Target, a sulfurtransferase TusA family protein: MGEIRVDVRGETCPVPLVEMRKAVKKASPGDIIEIVGTHPASKKEIPMAAHALAIKIISDEQIGDEWKIILQR

Starting antibody Fv, with heavy and light chains each numbered sequentially: VH: QVQLQQSGPRLVRPSQTLSLTCAISGDSISARGAIWSWIRQSPSRGLEWLGRTFVYGFSWNDYAVSVKSRITVNPDTSRNQFTLQLNSVTPEDTALYYCARHQPTRDSNVILYWGQGTLVTVSS VL: QSALTQPASVSGSPGQSITISCTGTSSDIGLYDYVSWYQQHPDKAPKVLLYDVSKRPSGVSSRFSGSKSGNTASLTISGLQAEDQADYHCSSYTDSLEWVFGGGTKLTVL

Predicted structure:
């Protein structure tokens, strides 16, 4: 079980979703993908994309002006 | 209810591009959780999933490995439709082509709405 | 060649129960519980019968049931009726985030 970390803090549309896609493509089944960012629209879009791809959302948290989403491939 | 209406040429010559259109009514192509796919069916290969698109401010496209080098699926939000382009076709691409909408569940999705099917023959 | 293996044909008499198998690998049926079954009558588009192994969409008869063990999923049709004569396709999600299908099973009701 591997871990991929994606840091898109400070980035706006479409960069956070593009980086999520790259991580999803790189990951193997069971790998953990941690995505951290600040863009409010991307916090909504990433969970929608994960759900659409049947990728498990482990956690989805907002801490101050940052968010962290953990996916399992 | 969602309805999918297909259109496009039914005869394509080898080496050319197969192009099909799927018009969506009863829902938006950008509806939350919606995934739009192309699937084909032939006697020799059965049903084959070819690729998908979904649009949430940014289009996301994935293609089956078997056709990845030749396929494009394009959403068109202004016309509420999506297209299939399959390049460099051979007679082995002769098939009944379906567009489809997946209906998401909590942790997966299932193909619930199918277009009427378009038989495309690839022949000289 | 299909990614999932189904028997080419099965037959049964009205009132009987029949089972159609769908065998894959640890990278598809064995990996996820995302197995679907589709019924297809001649000259018609497929119609979903089951998804997520055993769940029925609204409007699908409880005569259709599904299960999975290891790398093999099964569709069971109880109380077989003439209108059940059709092709049946299984599908599964894969470790590559793609959908794959079985080769299809032609059910004949005698």
């Amino acid at each position: 079980m591997g871990e991929i970390r994606v840091d898109v803090r400070g980035e706006t549309c479409p960069v956070p979703l593009v980086e999520m896609r790259k991580a999803v493509k790189k990951a193997s089944p069971g790998d953990i993908i941690e995505i951290v960012g600040t863009h409010p629209a991307s916090k909504k879009e990433i969970p929608m994309a994960a759900h659409a791809l049947a990728i498990k959302i482990i956690s989805d948290e907002q801490i101050g002006d940052e968010w962290k989403i953990i996916l399992q491939r | 209810q969602v309805q999918l209406q297909q259109s496009g040429p039914r005869l394509v010559r080898p080496s050319q591009t197969l192009s099909l259109t799927c018009a969506i009514s009863g829902d938006s192509i950008s509806a939350r959780g919606a995934i739009w796919s192309w699937i084909r069916q032939s006697p020799s290969r059965g049903l084959e999933w070819l690729g998908r698109t979904f649009v949430y401010g940014f289009s996301w496209n994935d293609y089956a490995v078997s056709v990845k080098s030749r396929i494009t699926v394009n959403p068109d939000t202004s016309r509420n439709q999506f297209t299939l382009q399959l390049n460099s076709v051979t007679p082995e691409d002769t098939a009944l082509y379906y567009c489809a909408r997946h209906q998401p569940t909590r942790d997966s999705n299932v193909i619930l709405y199918w277009g009427q099917g378009t038989l495309v023959t690839v022949s000289s | 060649q299909s990614a999932l293996t189904q028997p080419a044909s099965v037959s049964g008499s009205p009132g009987q129960s029949i089972t159609i198998s769908c065998t894959g690998t640890s990278s598809d049926i064995g990996l996820y519980d995302y197995v679907s079954w589709y019924q297809q009558h001649p000259d018609k588009a497929p119609k979903v019968l089951l998804y997520d192994v055993s769940k029925r969409p609204s409007g699908v008869s409880s005569r259709f049931s599904g299960s999975k063990s290891g790398n093999t999923a099964s569709l069971t049709i109880s109380g077989l009726q003439a209108e059940d004569q059709a092709d049946y396709h299984c599908s599964s999600y894969t470790d590559s985030l793609e959908w794959v299908f079985g080769g299809g099973t032609k059910l004949t009701v005698l």

Every structure and every shift in binding described here is a computed prediction, not a measurement.

## Mutant 1

Problem: Heavy Ile35 rests on target Ala52, and heavy Tyr56 on target Met48. Is heavy Ile35→Arg + heavy Tyr56→Met expected to keep, gain or lose binding?

Solution: It is likely to lose a great deal, so the starting design remains the current lead. No reliable pose emerges. Burying a charge against alanine may be costly, but the two changes cannot be judged separately.

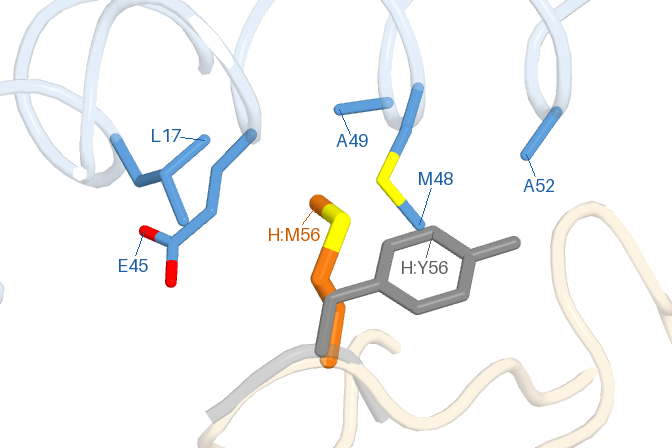
Heavy Tyr56→Met, with the old side chain gray, the new one orange, and target residues including Met48, Ala49 and Ala52 blue. Each close-up shows one of several predicted models, with close polar atoms joined by dashes; the text counts only contacts that most of the models share.

## Mutant 2

Problem: Light Tyr93 in CDR-L3 lies against target Leu53 and Ala54 and hydrogen-bonds to the Leu53 backbone. Is light Tyr93→Met good or bad news?

Solution: Bad news: predicted binding suffers badly, and the current lead stands. The pose is uncertain, but methionine lacks both ring and hydroxyl, which probably matters.

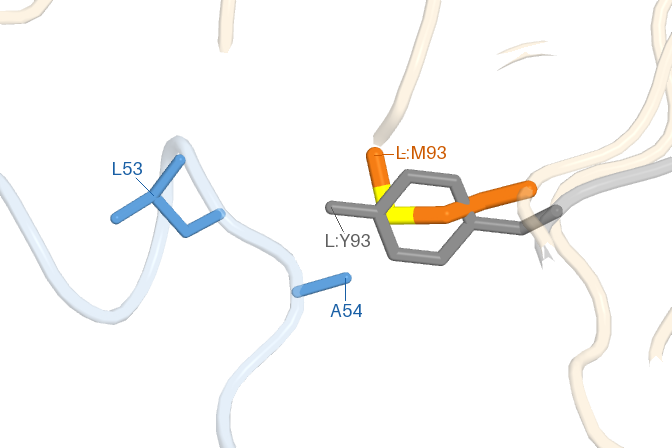
Light Tyr93→Met beside target Leu53 and Ala54.

## Mutant 3

Problem: Heavy Trp60 in CDR-H2 spans target Leu17, Met20, Arg21, Ala49 and Leu53, while light Leu97 meets target Arg73. After heavy Trp60→Phe + light Leu97→Phe, does predicted binding go down?

Solution: Yes, steeply, and the pair is dropped. The antibody cannot be placed with confidence. A smaller ring may underfill tryptophan's broad site, though either change could be responsible.

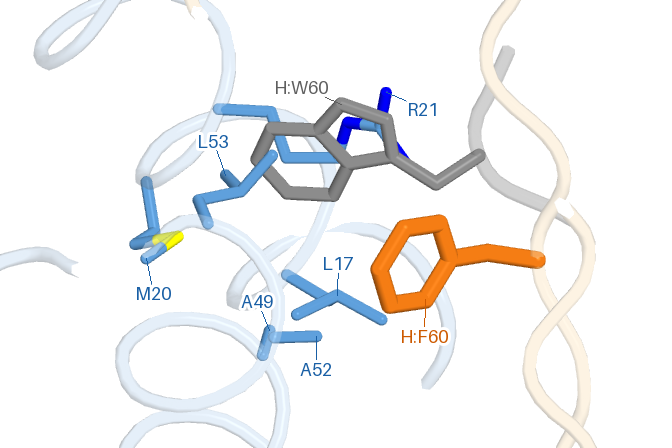
Heavy Trp60→Phe among target Leu17, Met20, Arg21, Ala49 and Leu53.

## Mutant 4

Problem: What is the verdict on light Tyr93→Ile, which replaces the ring lying on target Leu53 and Ala54?

Solution: Unfavorable, with far weaker predicted binding, so tyrosine stays. There is no dependable pose. Isoleucine's side chain cannot hydrogen-bond to the target backbone, and the result suggests that hydrophobicity alone is insufficient here.

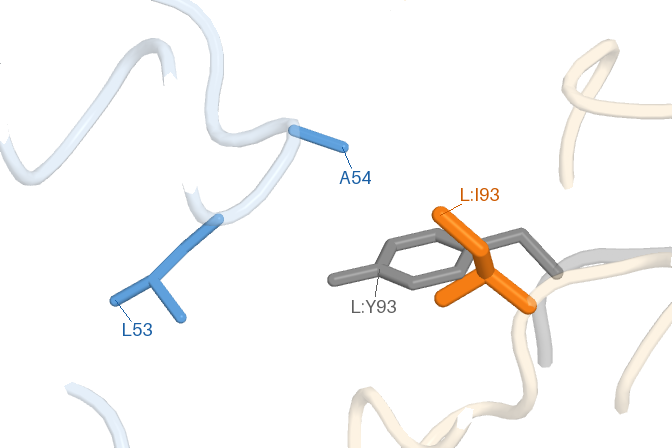
Light Tyr93→Ile beside target Leu53 and Ala54.

## Mutant 5

Problem: Heavy Arg32 in CDR-H1 leans on target Met48, while heavy Ser108 in CDR-H3 has no consistent target partner. Say whether heavy Arg32→Leu + heavy Ser108→Gly raises predicted binding.

Solution: It does, and this becomes the current lead. The leucine contacts target Glu45 and Met48, and the glycine grazes target His51 and Ala54. Heavy Asn109 gains a hydrogen bond to the target His51 backbone, and light Leu97 reaches target Ile55. Leucine may suit the nonpolar methionine, and glycine may let its loop settle, but neither earns the credit alone.

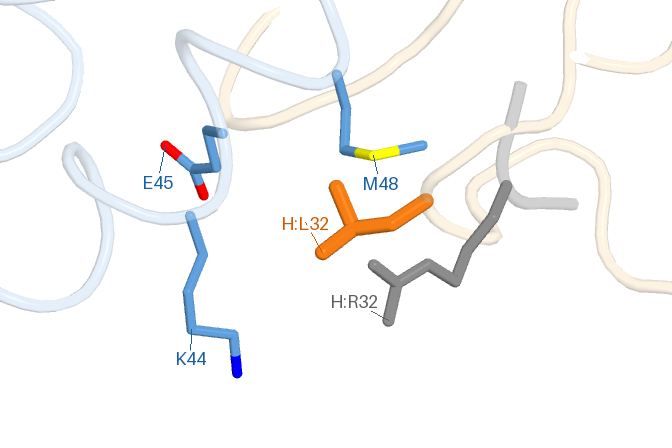
Heavy Arg32→Leu near target Lys44, Glu45 and Met48.

## Mutant 6

Problem: Light Tyr34 in CDR-L1 covers target Ala54. Light Tyr34→Ser: keep or toss?

Solution: Toss; predicted binding worsens sharply. No trustworthy pose is found, but serine is probably too short to cover the alanine.

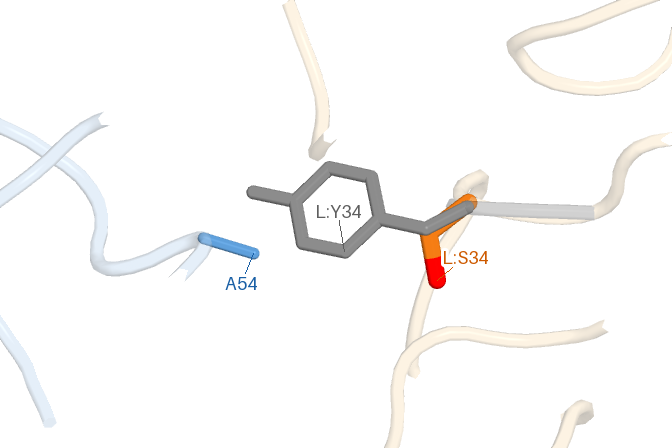
Light Tyr34→Ser, laid onto the earlier design's pose, beside target Ala54.

## Mutant 7

Problem: Heavy Phe58 in CDR-H2 contacts target Pro14, Leu17, Val18 and Arg21. Is heavy Phe58→Ile expected to keep, gain or lose binding?

Solution: It is likely to gain, and becomes the current lead. Isoleucine keeps the same partners, heavy Tyr56 adds target Ala52, and a backbone hydrogen bond to target Arg21 passes from heavy Asn61 to heavy Ser59. The smaller, branched side chain may seat the loop better against this nonpolar stretch of helix.

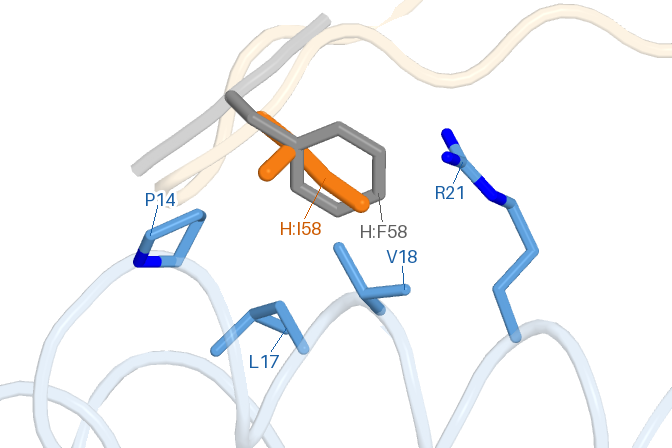
Heavy Phe58→Ile against target Pro14, Leu17, Val18 and Arg21.

## Mutant 8

Problem: Heavy Tyr56 covers target Met48, Ala49 and Ala52, and light Tyr93 holds target Leu53 and Ala54. Is heavy Tyr56→Met + light Tyr93→Arg good or bad news?

Solution: Bad news: predicted binding falls heavily, and both tyrosines stay. Methionine misses target Ala52, while arginine keeps the hydrogen bond to the target Leu53 backbone but loses the packing. Heavy Arg52 also leaves target Leu53, and heavy Asn109 loses its bonds to the backbone of target His51 and Ala52. Lost aromatic packing is a plausible cause, at either site or both.

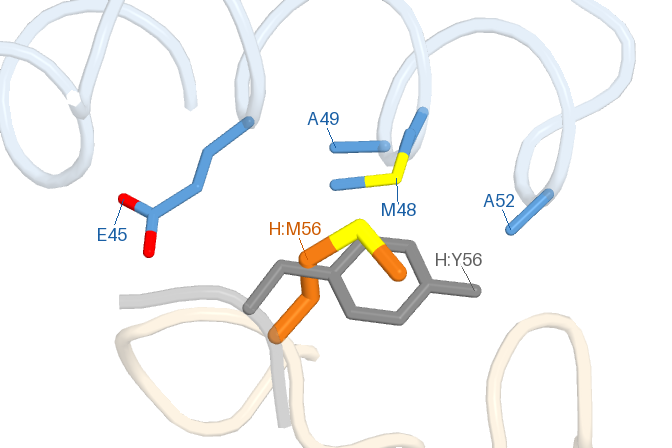
Heavy Tyr56→Met near target Glu45, Met48, Ala49 and Ala52.

## Mutant 9

Problem: Light Ser96 in CDR-L3 only brushes target Arg73. After light Ser96→Pro, does predicted binding go down?

Solution: Yes, it goes down, and serine stays. Proline makes the same faint contact, while heavy Ile58 loses target Arg21. Proline may constrain the loop, though the local contacts offer no explanation.

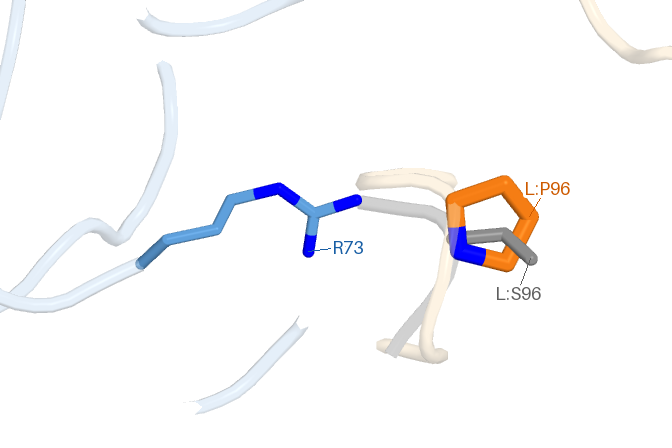
Light Ser96→Pro beside target Arg73.

## Mutant 10

Problem: Heavy Gly57 in CDR-H2 just reaches target Glu45. What is the verdict on heavy Gly57→Lys?

Solution: Unfavorable, with much weaker predicted binding, so the current lead holds. The pose is unresolved. Despite the opposite charge nearby, lysine may be too long for the space.

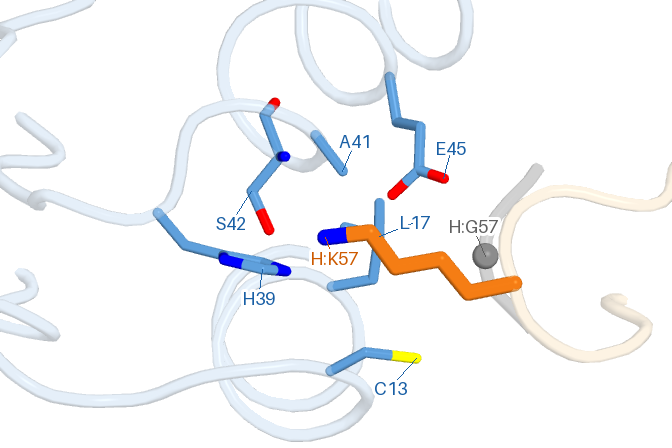
Heavy Gly57→Lys, laid onto the earlier design's pose, near target Cys13, His39, Ser42 and Glu45.

## Mutant 11

Problem: Heavy Leu32 sits against target Glu45 and Met48. Say whether heavy Leu32→Pro raises predicted binding.

Solution: It does not; it lowers it, and leucine stays. Proline merely skims target Met48, and heavy Ile58 loses target Arg21. The compact ring probably lacks leucine's reach.

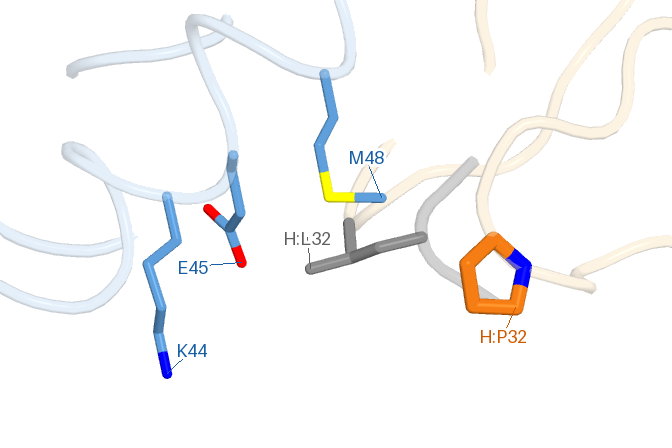
Heavy Leu32→Pro near target Lys44, Glu45 and Met48.

## Mutant 12

Problem: Heavy Arg52 in CDR-H2 contacts target Leu53, and heavy Pro104 in CDR-H3 grazes target Met48. Heavy Arg52→Ala + heavy Pro104→Trp: keep or toss?

Solution: Toss; predicted binding worsens greatly. No convincing pose remains. Alanine may leave a gap or tryptophan may crowd the target helix, and this pair cannot distinguish the two.

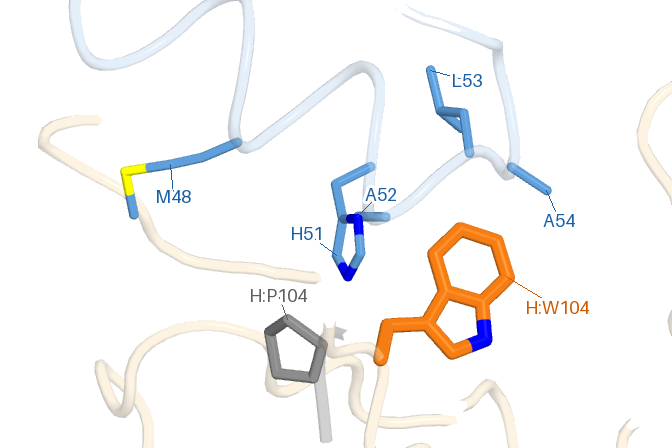
Heavy Pro104→Trp near target Met48 and His51 through Ala54.

## Mutant 13

Problem: Light Leu97 in CDR-L3 nestles against target Ile55 and Arg73. Is light Leu97→Ile expected to keep, gain or lose binding?

Solution: A large loss is expected, so leucine stays. Isoleucine retains target Arg73 but trades target Ile55 for Leu53. Heavy Arg52 loses target Leu53, and heavy Ile58 loses target Arg21. With hydrophobicity so similar, branching nearer the backbone probably spoils the fit.

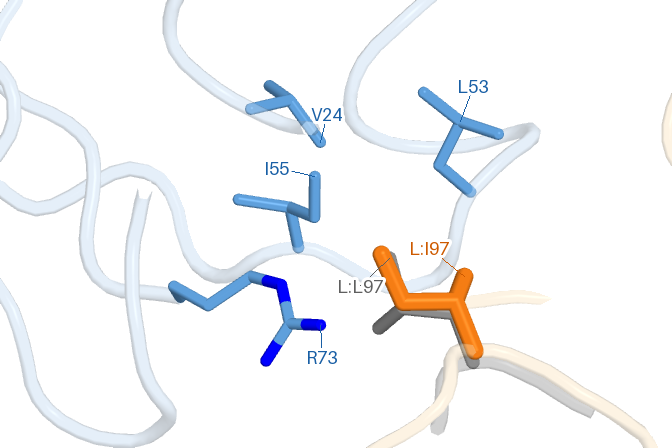
Light Leu97→Ile among target Val24, Leu53, Ile55 and Arg73.

## Mutant 14

Problem: Heavy Tyr56 in CDR-H2 lies across target Met48, Ala49 and Ala52. Is heavy Tyr56→Arg good or bad news?

Solution: Bad news: predicted binding suffers severely, and the change is discarded. The placement is unreliable, but a flexible, charged side chain seems a poor match for this nonpolar helix face.

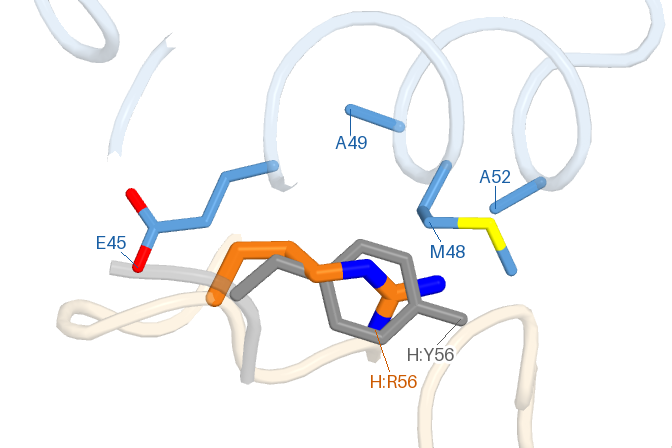
Heavy Tyr56→Arg, laid onto the earlier design's pose, near target Glu45, Met48, Ala49 and Ala52.

## Mutant 15

Problem: Heavy Gly33 in CDR-H1 makes only glancing contact with target Met48. After heavy Gly33→Ala, does predicted binding go down?

Solution: Yes, it does, and glycine stays. Alanine's contact is equally faint, so the contacts do not explain the loss. The loop may need glycine's backbone freedom.

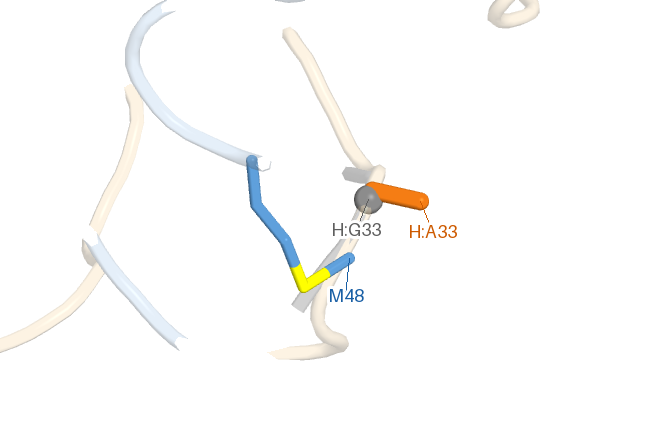
Heavy Gly33→Ala beside target Met48.

## Mutant 16

Problem: What is the verdict on heavy Leu32→Lys, at the position resting on target Glu45 and Met48?

Solution: Unfavorable, with weaker predicted binding, so the current lead stands. The antibody adopts a different pose, in which lysine forms a salt bridge with target Glu11. That pairing apparently does not compensate for leucine's packing.

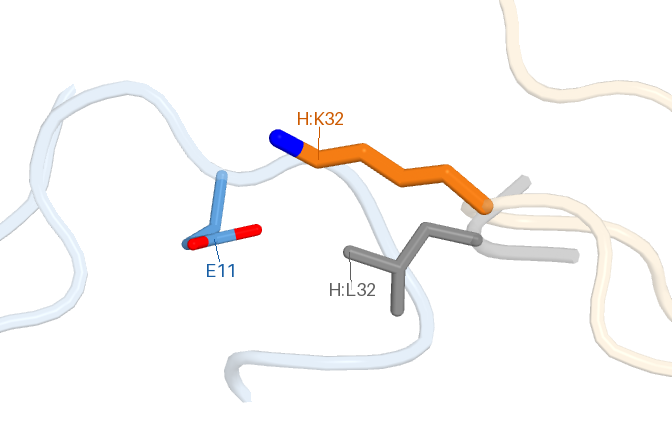
Heavy Leu32→Lys beside target Glu11, with the old binder laid onto the new pose.

## Mutant 17

Problem: Light Leu97 contacts target Ile55 and Arg73. Say whether light Leu97→Asn raises predicted binding.

Solution: It does not; it lowers it greatly, and leucine stays. Asparagine only brushes target Leu53. Heavy Arg52 gains a hydrogen bond to the target Ala52 backbone, but heavy Tyr56 leaves that alanine and heavy Ile58 leaves target Arg21. A polar amide seems unable to reproduce leucine's nonpolar fit.

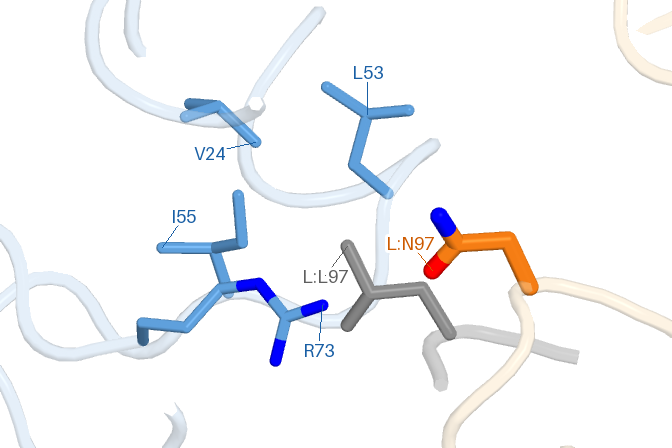
Light Leu97→Asn among target Val24, Leu53, Ile55 and Arg73.

## Mutant 18

Problem: Heavy Gly57 has only marginal contact with target Glu45. Heavy Gly57→Ser: keep or toss?

Solution: Keep; predicted binding improves, making this the current lead. Serine tucks against target Cys13 and Pro14 and hydrogen-bonds to target Glu45 through both backbone and side chain. Heavy Leu32 adds target Lys44, and heavy Tyr56 trades target Ala52 for Leu17. Heavy Arg52 loses target Leu53, and heavy Trp60 loses target Ala49. A small hydrogen-bond donor probably fits where lysine cannot.

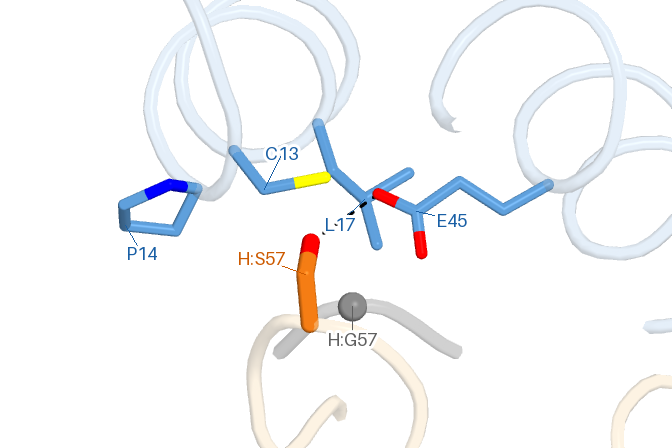
Heavy Gly57→Ser among target Cys13, Pro14, Leu17 and Glu45.

## What this target wants

Mutant 18 is the best design overall, with far better predicted binding than the start. It carries heavy Arg32→Leu + heavy Gly57→Ser + heavy Phe58→Ile + heavy Ser108→Gly.

Final sequence: VH: QVQLQQSGPRLVRPSQTLSLTCAISGDSISALGAIWSWIRQSPSRGLEWLGRTFVYSISWNDYAVSVKSRITVNPDTSRNQFTLQLNSVTPEDTALYYCARHQPTRDGNVILYWGQGTLVTVSS VL: QSALTQPASVSGSPGQSITISCTGTSSDIGLYDYVSWYQQHPDKAPKVLLYDVSKRPSGVSSRFSGSKSGNTASLTISGLQAEDQADYHCSSYTDSLEWVFGGGTKLTVL

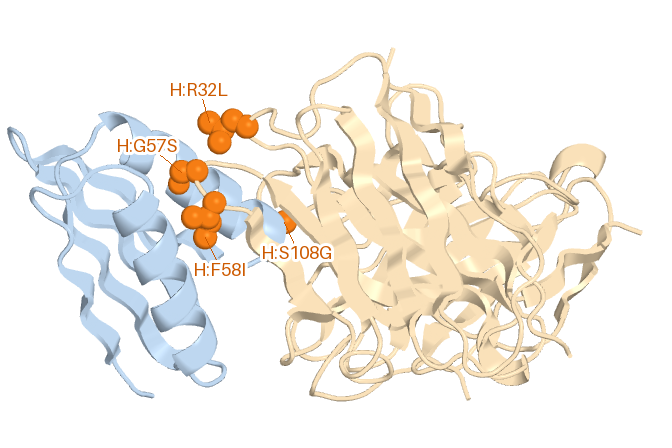
The final complex, with the target pale blue, the binder pale orange, and side chains that differ from the start as orange spheres.

The predictions favor nonpolar coverage of the target's helices. In the confidently modelled final interface, heavy Phe54, Tyr56 and Trp60 spread aromatic rings over the patch around target Leu17, Ala49 and Leu53. Branched aliphatic side chains flank them: heavy Leu32 on target Met48, heavy Ile35 on target Ala52, and heavy Ile58 on target Pro14 and Val18.

Polar groups are favored where they have a definite partner. Small heavy Ser57 engages target Glu45, while heavy Thr105 and Asn109 hydrogen-bond around target His51. Light Tyr34 and Tyr93 combine packing with bonds to the backbone of target Ala54 and Leu53. Light Asp95 and Leu97 hold target Arg73, and leucine's particular shape appears important.

The predictions argue against replacing the contacting tyrosines, putting long positive side chains at heavy 32, 56 or 57, introducing proline at heavy 32 or light 96, and enlarging heavy Gly33 even to alanine.